# Side-chain replacements in a minibinder against DivIVA

Target sequence: MSTSFERVSRFSVGYDMREVDDFLARARTSYEGRDPEFSGADITSASFGTERGGYDMRVVDEALDRLSDAFALQARDDAIASTGEDVWVAQLTERAESLKERLERPAGDRFAPASQGEPSYDKADVDALCDQLVAYFTDGLPMSVDDVRRSAFRRRRGAEGYREAVVDVYLDHVADVMASVP

Starting binder sequence: DAEIYVARNPRRRVSLRVPREQAEEAWALFQRLKDDPERLRELARRLFEGAEVEVEPLGETEREARKLAEEER

Structure prediction before any mutation:
Amino acid sequence: MSTSFERVSRFSVGYDMREVDDFLARARTSYEGRDPEFSGADITSASFGTERGGYDMRVVDEALDRLSDAFALQARDDAIASTGEDVWVAQLTERAESLKERLERPAGDRFAPASQGEPSYDKADVDALCDQLVAYFTDGLPMSVDDVRRSAFRRRRGAEGYREAVVDVYLDHVADVMASVP
Amino acid sequence: DAEIYVARNPRRRVSLRVPREQAEEAWALFQRLKDDPERLRELARRLFEGAEVEVEPLGETEREARKLAEEER
């Protein structure tokens, strides 16, 4: 009912409380009304200002991840009710096969390299995560959606690493597929 | 000479910069605390000389780059 989160001290910076409260009120209304225009992608792309003494960012991010999971399952149930399980499974399989195509590339060549001067993700670190995803998609080895959502890498410059935006978009799509499977 | 670690989070970037000689220990700490940047900042300051922790929202430039990357798919 209440969405009051733990706050950080007045000497620390947290999320802007009004912005978080407003977003969650909108998300709750959309979830209860099954609004087709609101999805887990809106939760993923949400951003908030900051303020001293605001909401603890870790706690808010955890709540948003759980809310994103709830939206993904609701969307799954609605799609099955509308088109049937067989159609939904086929569509999910097609999405998963598309994601797997990138994983089949050789390590070091899975993503576009960054341009000169751009920050980039260390290739070995990204490839290690991709190897875990291979095991998940092909061997059924369990993997946390949150480990994909909030992954960490060494930062490099230019072509020493993979372009951050391309990796980020790919991993967001992977997390969406993972969250669609109960 | 420094090592920089970055946590991708849909809503913000958290990074830790440490001298390279402390990289192994800093990486382990970063993996545990990347989701709790205030705790990370407090502990990294005590454990590592010259450690810097930054928390940055995704800016318009990052959002634009993501849109272009989405179109490349």

The target is the bacterial cell division protein DivIVA, and the binder has 73 residues. The binder's first strand pairs with the target strand running from Ser151 to Arg155. The following loop lies against target Ile43, Leu64, Asp61 and Asp65, while a binder helix meets the target helix bearing Asp168, Val169 and Asp172.

All structures and outcomes here are computed, with predicted models judged at their interfaces, and none is measured. Every replacement is in the binder, and each design is compared with the baseline, the best design up to that point.

## Arg12Gln and Arg66Ala

Binder Arg12 rests on target Tyr15 and Met57 and forms a salt bridge with Asp61. Binder Arg66 pairs with target Asp168 and Asp172. Replacing both is predicted to be tolerated, and the baseline stands. Gln12 only grazes the target and Ala66 has no lasting contact, so these salt bridges appear dispensable.

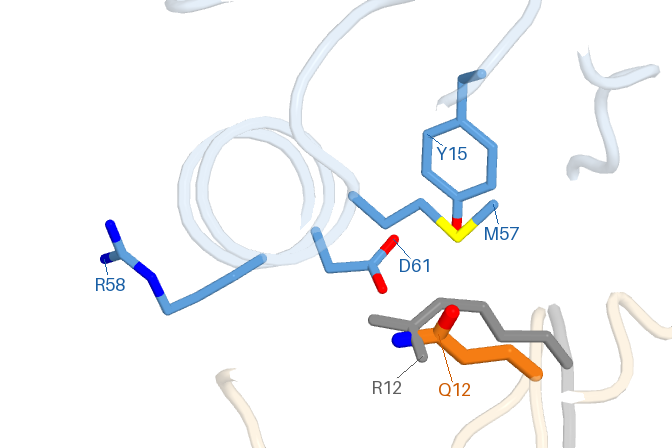
Arg12Gln near target Tyr15, Met57 and Asp61, with the old side chain in gray, the new one in orange and target residues in blue. Dashes in these pictures mark polar contacts in a single prediction; the description keeps to bonds found in a majority of the models.

## Asp35Ser and Glu71Gly

Binder Asp35 makes a salt bridge with target Arg150, while Glu71 has no steady partner. The design is predicted to be tolerated, without displacing the baseline. Ser35 brushes target Arg58 and Arg150, and Gly71 stays clear. The lost charge pair probably contributes little.

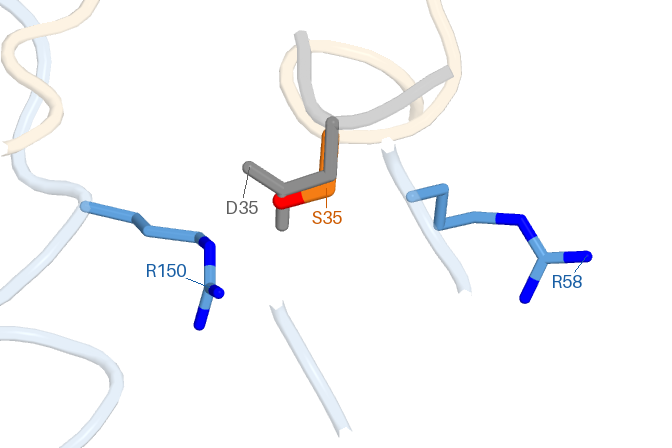
Asp35Ser beside target Arg58 and Arg150.

## Arg11Tyr and Arg63Gln

Binder Arg11 lies against target Ala46, Phe48 and Leu64, hydrogen-bonds to the Ile43 backbone and pairs with Asp61 and Asp65. Binder Arg63 hydrogen-bonds to target Ser47. These replacements are predicted to be tolerated but are not kept. Gln63 loses its contact, while Tyr11 sits on target Asp61 and Leu64 and hydrogen-bonds to Asp65. A ring tipped with a hydroxyl may reproduce arginine's mix of packing and polar reach.

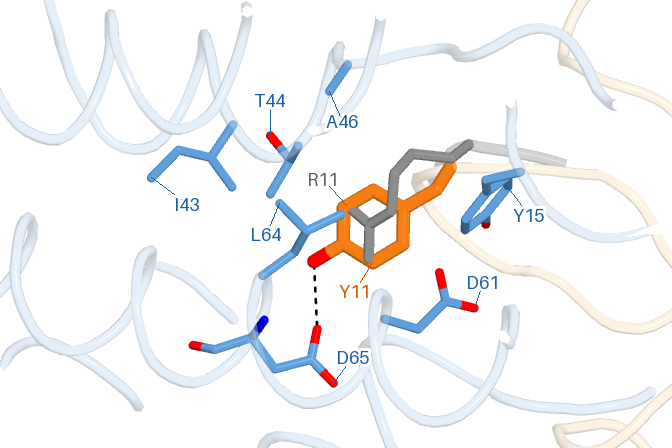
Arg11Tyr among target Ile43, Asp61, Leu64 and Asp65.

## Arg12Val and Arg13Leu

Binder Arg12 contacts target Tyr15, Met57 and Asp61. Its neighbor Arg13 hydrogen-bonds to target Tyr121 and pairs with Asp168, but sits near the like-charged Arg155. The baseline stays, as the pair is predicted to be tolerated. Val12 still covers target Tyr15 and Met57, and Leu13 only skims Arg155. Relief of repulsion may offset the lost polar contacts.

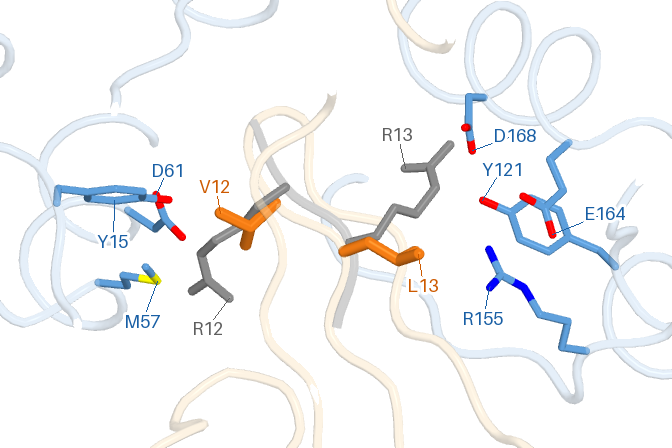
Arg12Val and Arg13Leu with target Tyr15, Met57, Asp61, Tyr121, Arg155 and Asp168.

## Pro10Ala and Arg12Tyr

Binder Pro10 rests on target Thr44, and Arg12 spans target Tyr15, Met57 and Asp61. This combination is predicted to be tolerated, leaving the baseline unchanged. Ala10 keeps the Thr44 contact, while Tyr12 retains the packing and meets Asp61 through a hydrogen bond. Both seem adequate stand-ins.

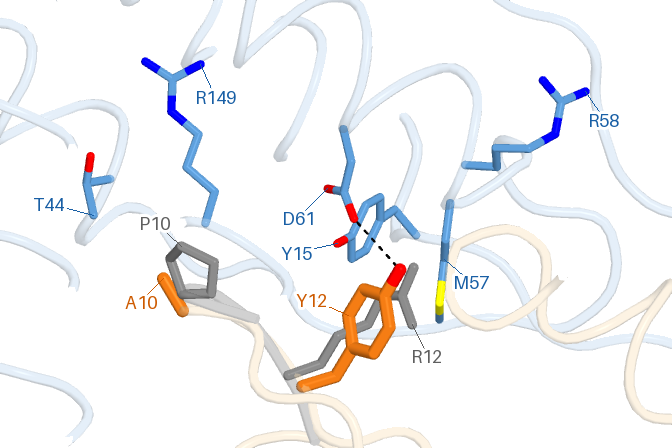
Pro10Ala and Arg12Tyr with target Tyr15, Thr44, Met57 and Asp61.

## Arg11Met and Gln31His

Binder Arg11 makes polar contacts with target Ile43, Asp61 and Asp65, whereas Gln31 has no stable partner. The design is predicted to be damaging and is dropped. Met11 lies on target Ala46, Asp61 and Leu64 but forms no hydrogen bond or salt bridge. Unlike arginine or tyrosine, it has no donor to offer the aspartates. That is the likely cost, although His31, also out of contact, could act indirectly.

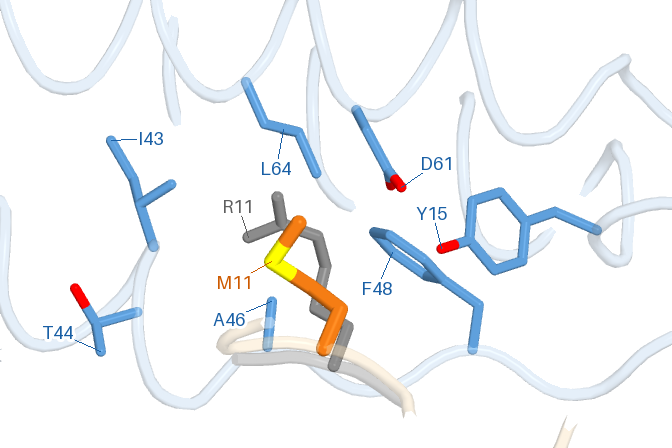
Arg11Met among target Ile43, Ala46, Asp61 and Leu64.

## Tyr5Met and Ala7Val

In the binder's first strand, Tyr5 leans on target Arg154 and Ala7 lightly touches Ser151 and Ala152. Together the replacements are predicted to be advantageous, and both enter the baseline. Met5 makes only glancing contacts, while Val7 packs against target Arg150. Elsewhere, binder Arg8 gains target Tyr121, Trp27 gains Asp125, and Lys34 trades packing on Ser151 and Ala152 for a salt bridge with Asp147. Valine favors strands and adds nonpolar surface, which may seat this segment better, but neither replacement is tested alone.

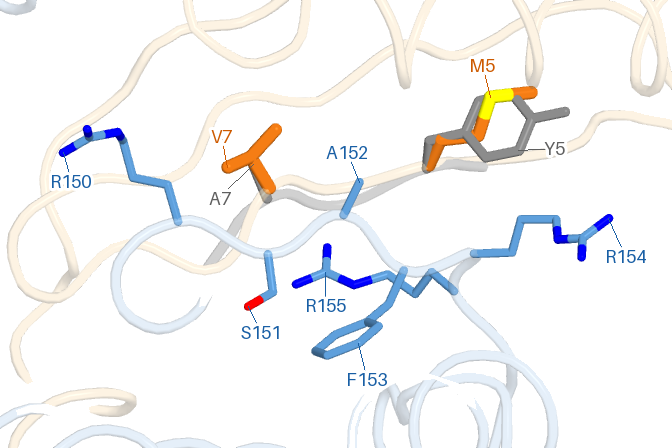
Tyr5Met and Ala7Val along target Arg150 to Arg155.

## Met5Gln and Glu70Leu

Binder Met5 grazes target Phe153, Arg154 and Arg155. Binder Glu70 lies on target Val169 and hydrogen-bonds to His173. Changing both is predicted to be damaging, so the baseline holds. Gln5 touches as lightly as methionine, and Leu70 keeps Val169 but cannot hydrogen-bond to His173. That loss is a plausible cause, though a more polar position 5 may contribute.

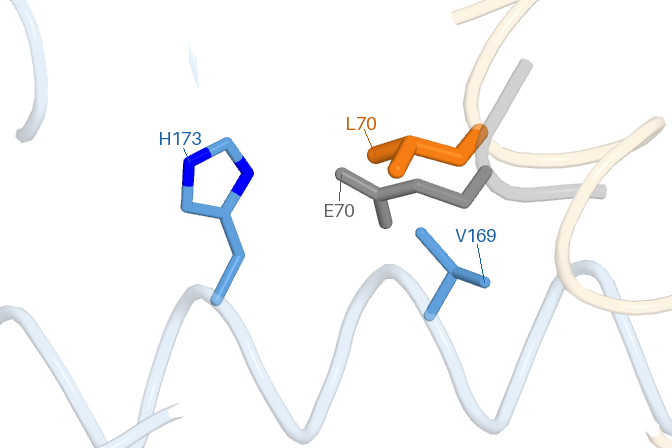
Glu70Leu beside target Val169 and His173.

## Ser15Thr and Trp27Phe

Binder Ser15 has no regular target contact, while Trp27 covers target Asp125, Ala152, Phe153 and Arg154. The pair is predicted to be tolerated and is not adopted. Thr15 just reaches target Arg155, and Phe27 covers the same residues as tryptophan. The smaller ring appears sufficient for this patch.

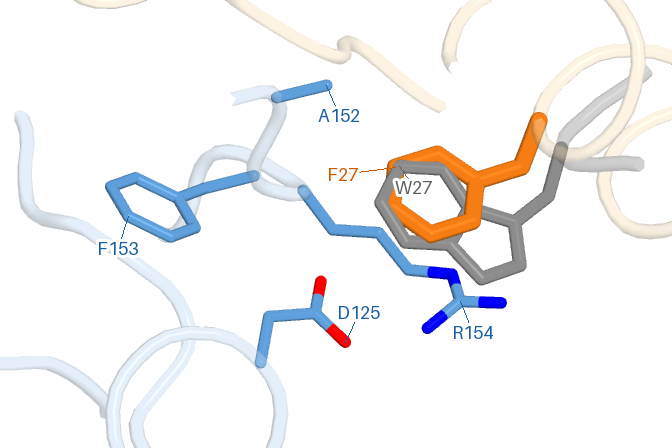
Trp27Phe against target Asp125, Ala152, Phe153 and Arg154.

## Arg12Val and Asp36Thr

In the current baseline, binder Arg12 contacts target Met57 and pairs with Asp61, and binder Asp36 brushes target Arg58. These replacements are predicted to be tolerated, and the baseline remains. Val12 keeps Met57, and Thr36 stays marginal. Once more, position 12 seems not to need its charge.

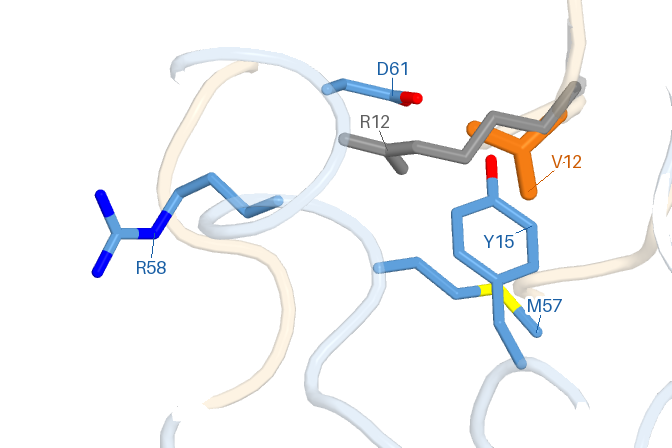
Arg12Val near target Tyr15, Met57, Arg58 and Asp61.

## Arg13Tyr and Lys34Ser

Binder Arg13 hydrogen-bonds to target Tyr121 and pairs with Glu164 and Asp168, close to Arg155. Binder Lys34 engages target Asp147 and the Arg150 backbone. Removing both charges is predicted to be tolerated, with no change of baseline. Tyr13 hydrogen-bonds to target Asp168, while Ser34 falls out of contact. As with leucine at 13, reduced repulsion from Arg155 may compensate.

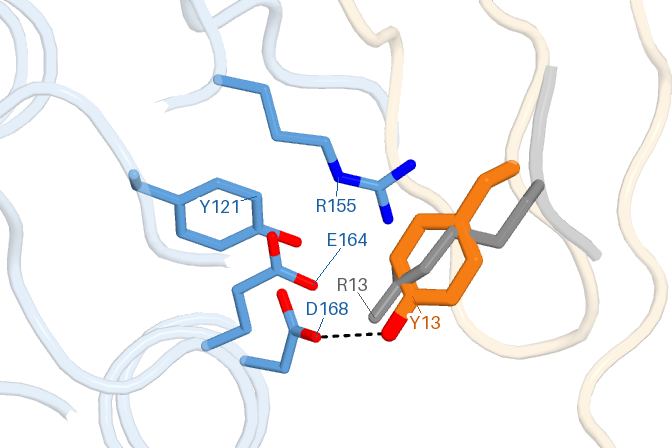
Arg13Tyr among target Tyr121, Arg155, Glu164 and Asp168.

## Met5Tyr and Pro10Trp

Binder Met5 skims the target strand around Arg154, and Pro10 sits on target Thr44. The design is predicted to be damaging and is set aside. Tyr5 regains target Arg154, and Trp10 reaches Thr44, Ser45 and Asp172. However, the salt bridges from binder Arg11 to target Asp65 and from Lys34 to Asp147 disappear. Each is also absent from a tolerated design, so they explain little. The bulky ring may crowd a loop that accepts alanine, or restoring Tyr5 may undo some of the earlier gain.

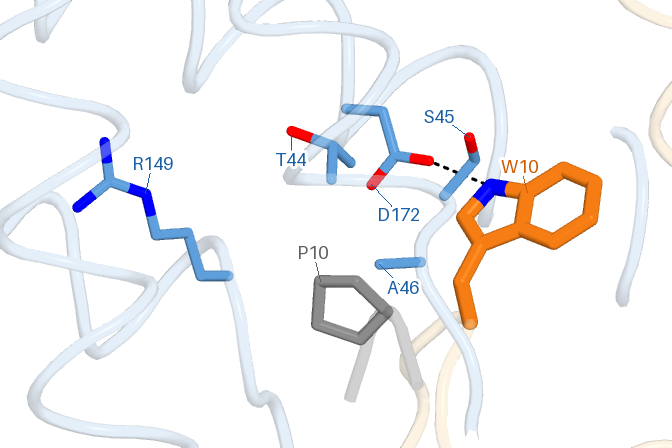
Pro10Trp near target Thr44, Ser45 and Asp172.

## Val6His and Arg63Leu

Binder Val6 packs against target Tyr121 and Arg155 and shares a backbone hydrogen bond with Phe153. Binder Arg63 now only brushes target Ser47. The baseline is retained, because the pair is predicted to be damaging. His6 keeps Phe153 and Arg155 but leaves Tyr121, binder Arg13 loses target Asp168, and Leu63 makes no steady contact. Since Gln63 is accepted without any contact, the likelier problem is a polar ring in place of a compact strand-forming residue.

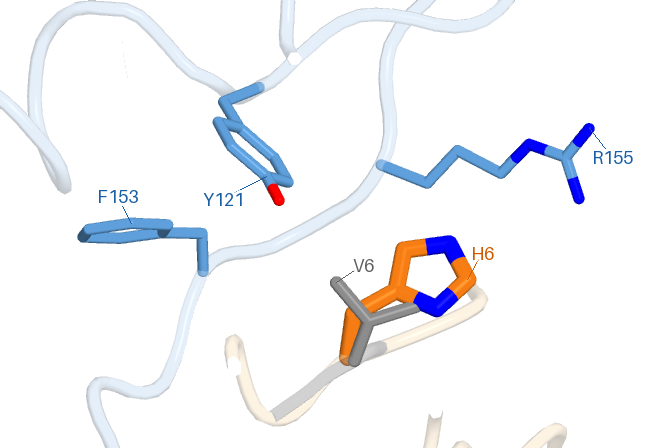
Val6His with target Tyr121, Phe153 and Arg155.

## Arg11His and Phe30Tyr

Binder Arg11 reaches target Asp61 and Asp65 past Ala46 and Leu64, while binder Phe30 rests on target Ala152. This design is predicted to be severely damaging and is discarded. His11 touches target Thr44 and Leu64 and hydrogen-bonds to the Ala46 backbone, but engages neither aspartate, perhaps because it is too short. Tyr30 keeps Ala152, though its added hydroxyl could carry a separate cost.

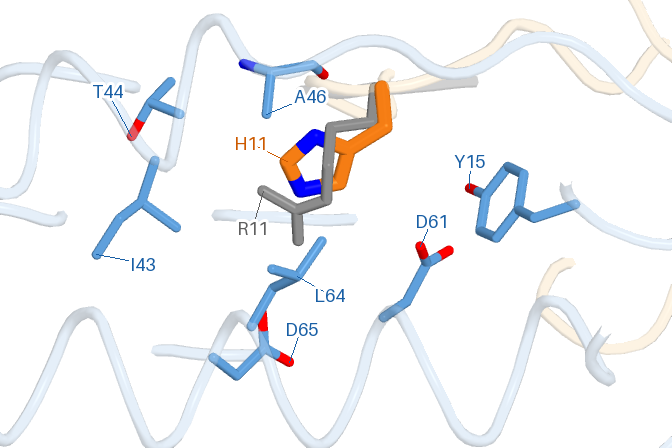
Arg11His among target Thr44, Ala46, Asp61, Leu64 and Asp65.

## Ile4Lys and Arg11Tyr

Binder Ile4 lies along target Arg155 and hydrogen-bonds to it through the backbone. Binder Arg11 pairs with target Asp61 and Asp65. The combination is predicted to be tolerated but is not carried forward. Lys4 preserves both interactions with Arg155, probably using its hydrocarbon stem for packing. Tyr11 lies on target Ile43, Asp61 and Leu64 and again hydrogen-bonds to Asp65, supporting the idea that a long donor suits this site.

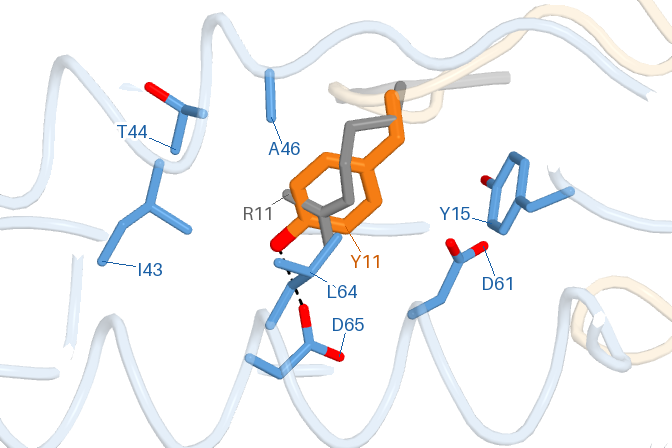
Arg11Tyr with target Ile43, Asp61, Leu64 and Asp65.

## Asn9Gly and Trp27Phe

Binder Asn9 hydrogen-bonds to target Asp61 and touches Arg150. Binder Trp27 covers target Asp125 and Ala152 to Arg154. The pair is predicted to be advantageous and becomes the baseline. Gly9 only grazes target Arg149 and Arg150, and Phe27 keeps the same partners. Nearby, binder Met5 settles on target Arg154, Val7 gains Ala152 and Arg11 bonds to the Asp61 backbone, although Val6 leaves Tyr121. Glycine may let the loop turn more easily. Phe27 brought no gain alongside Thr15, which points toward Gly9 without isolating it.

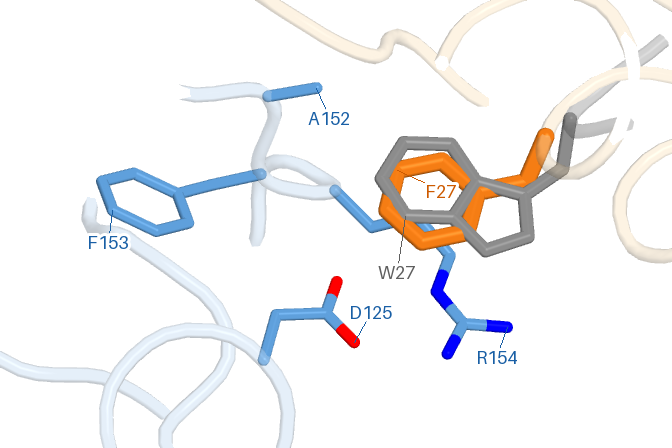
Trp27Phe over target Asp125, Ala152, Phe153 and Arg154.

## Ile4Asp and Pro57Leu

Binder Ile4 packs and pairs with target Arg155, while binder Pro57 rests on target Thr50 and Met57. These replacements are predicted to be highly damaging, and neither is kept. Asp4 retains the backbone bond but loses the packing, and forms no salt bridge despite the opposite charge. Leu57 keeps proline's partners. Binder Met5 also leaves target Arg154, and Arg11 loses some contact with Asp61. Aspartate, short and a poor strand former, may loosen the pairing, though removing proline could also alter the fold.

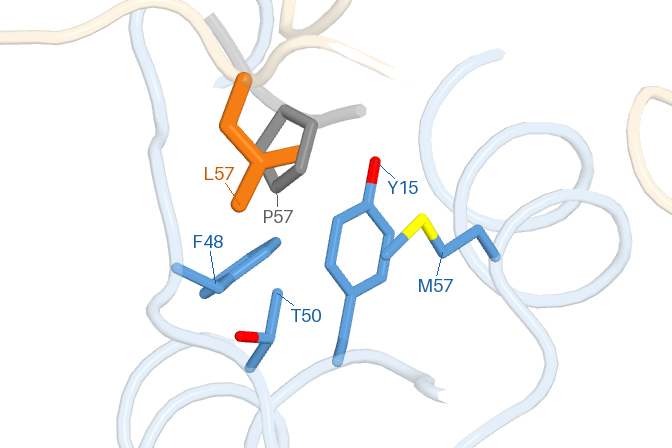
Pro57Leu near target Phe48, Thr50 and Met57.

## Val7Asn and Arg8Asn

Binder Val7 lies on target Arg150 and Ala152. Binder Arg8 packs among target Tyr121, Ser151, Phe153 and Leu171, hydrogen-bonds to the Val148 and Arg149 backbones, and pairs with Asp168 and Asp172. The design is predicted to be damaging, so the baseline stands. Asn7 makes only faint contacts. Asn8 keeps Val148, Ser151 and Phe153 but no longer reaches Leu171 or the aspartates. Lost reach at 8 and lost packing at 7 could both contribute.

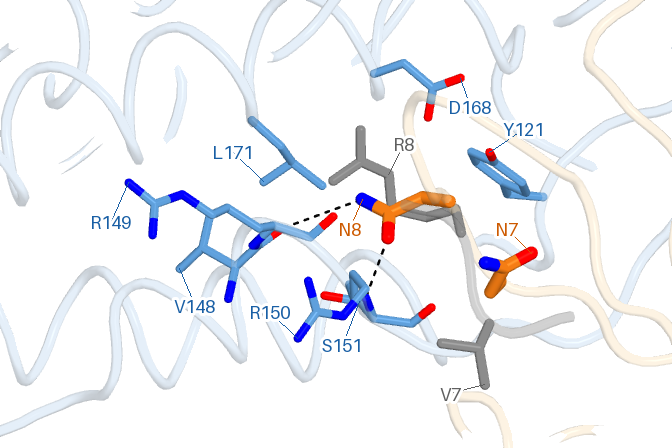
Val7Asn and Arg8Asn with target Tyr121, Val148, Arg150, Ser151, Asp168 and Leu171.

## The resulting binder

The best design carries Tyr5Met, Ala7Val, Asn9Gly and Trp27Phe. It is predicted to be far better than the start, and its interface is modelled with confidence.

Final binder sequence: DAEIMVVRGPRRRVSLRVPREQAEEAFALFQRLKDDPERLRELARRLFEGAEVEVEPLGETEREARKLAEEER

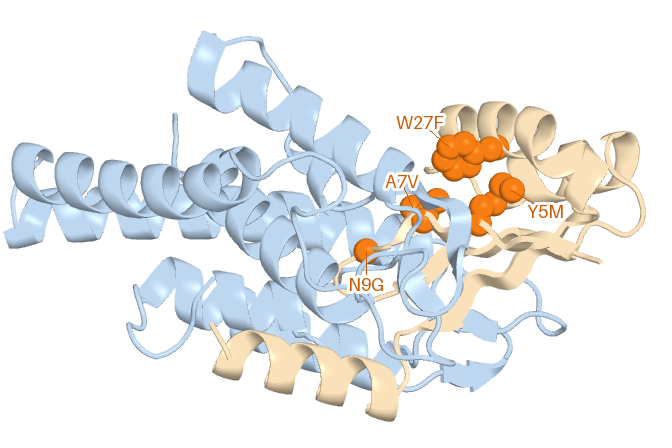
The whole final complex, with the target in pale blue, the binder in pale orange and side chains that differ from the start as orange spheres.

## What the predictions favor

Because replacements come in pairs, preferences at single positions are inferences. The predictions favor a binder strand, positions 4 to 8, paired with target Ser151 to Arg155. It suits isoleucine or lysine at 4, methionine at 5, valine at 6 and 7, and arginine at 8 reaching target Asp168 and Asp172. Designs with Asp4, Gln5, His6 or Asn7 with Asn8 fare worse.

In the following binder loop, the models favor glycine at 9, proline or alanine at 10, and arginine or tyrosine at 11, long enough to lie on target Leu64 and donate to Asp65. Tryptophan at 10 and methionine or histidine at 11 are best avoided.

An aromatic ring at binder position 27 covers target Ala152 to Arg154. Binder Phe30, Pro57 and Glu70 are prudent to keep, since each is replaced only in a damaging design. The charges at binder positions 12, 13, 34, 35, 63 and 66 can be removed, in the combinations tried, with little predicted effect.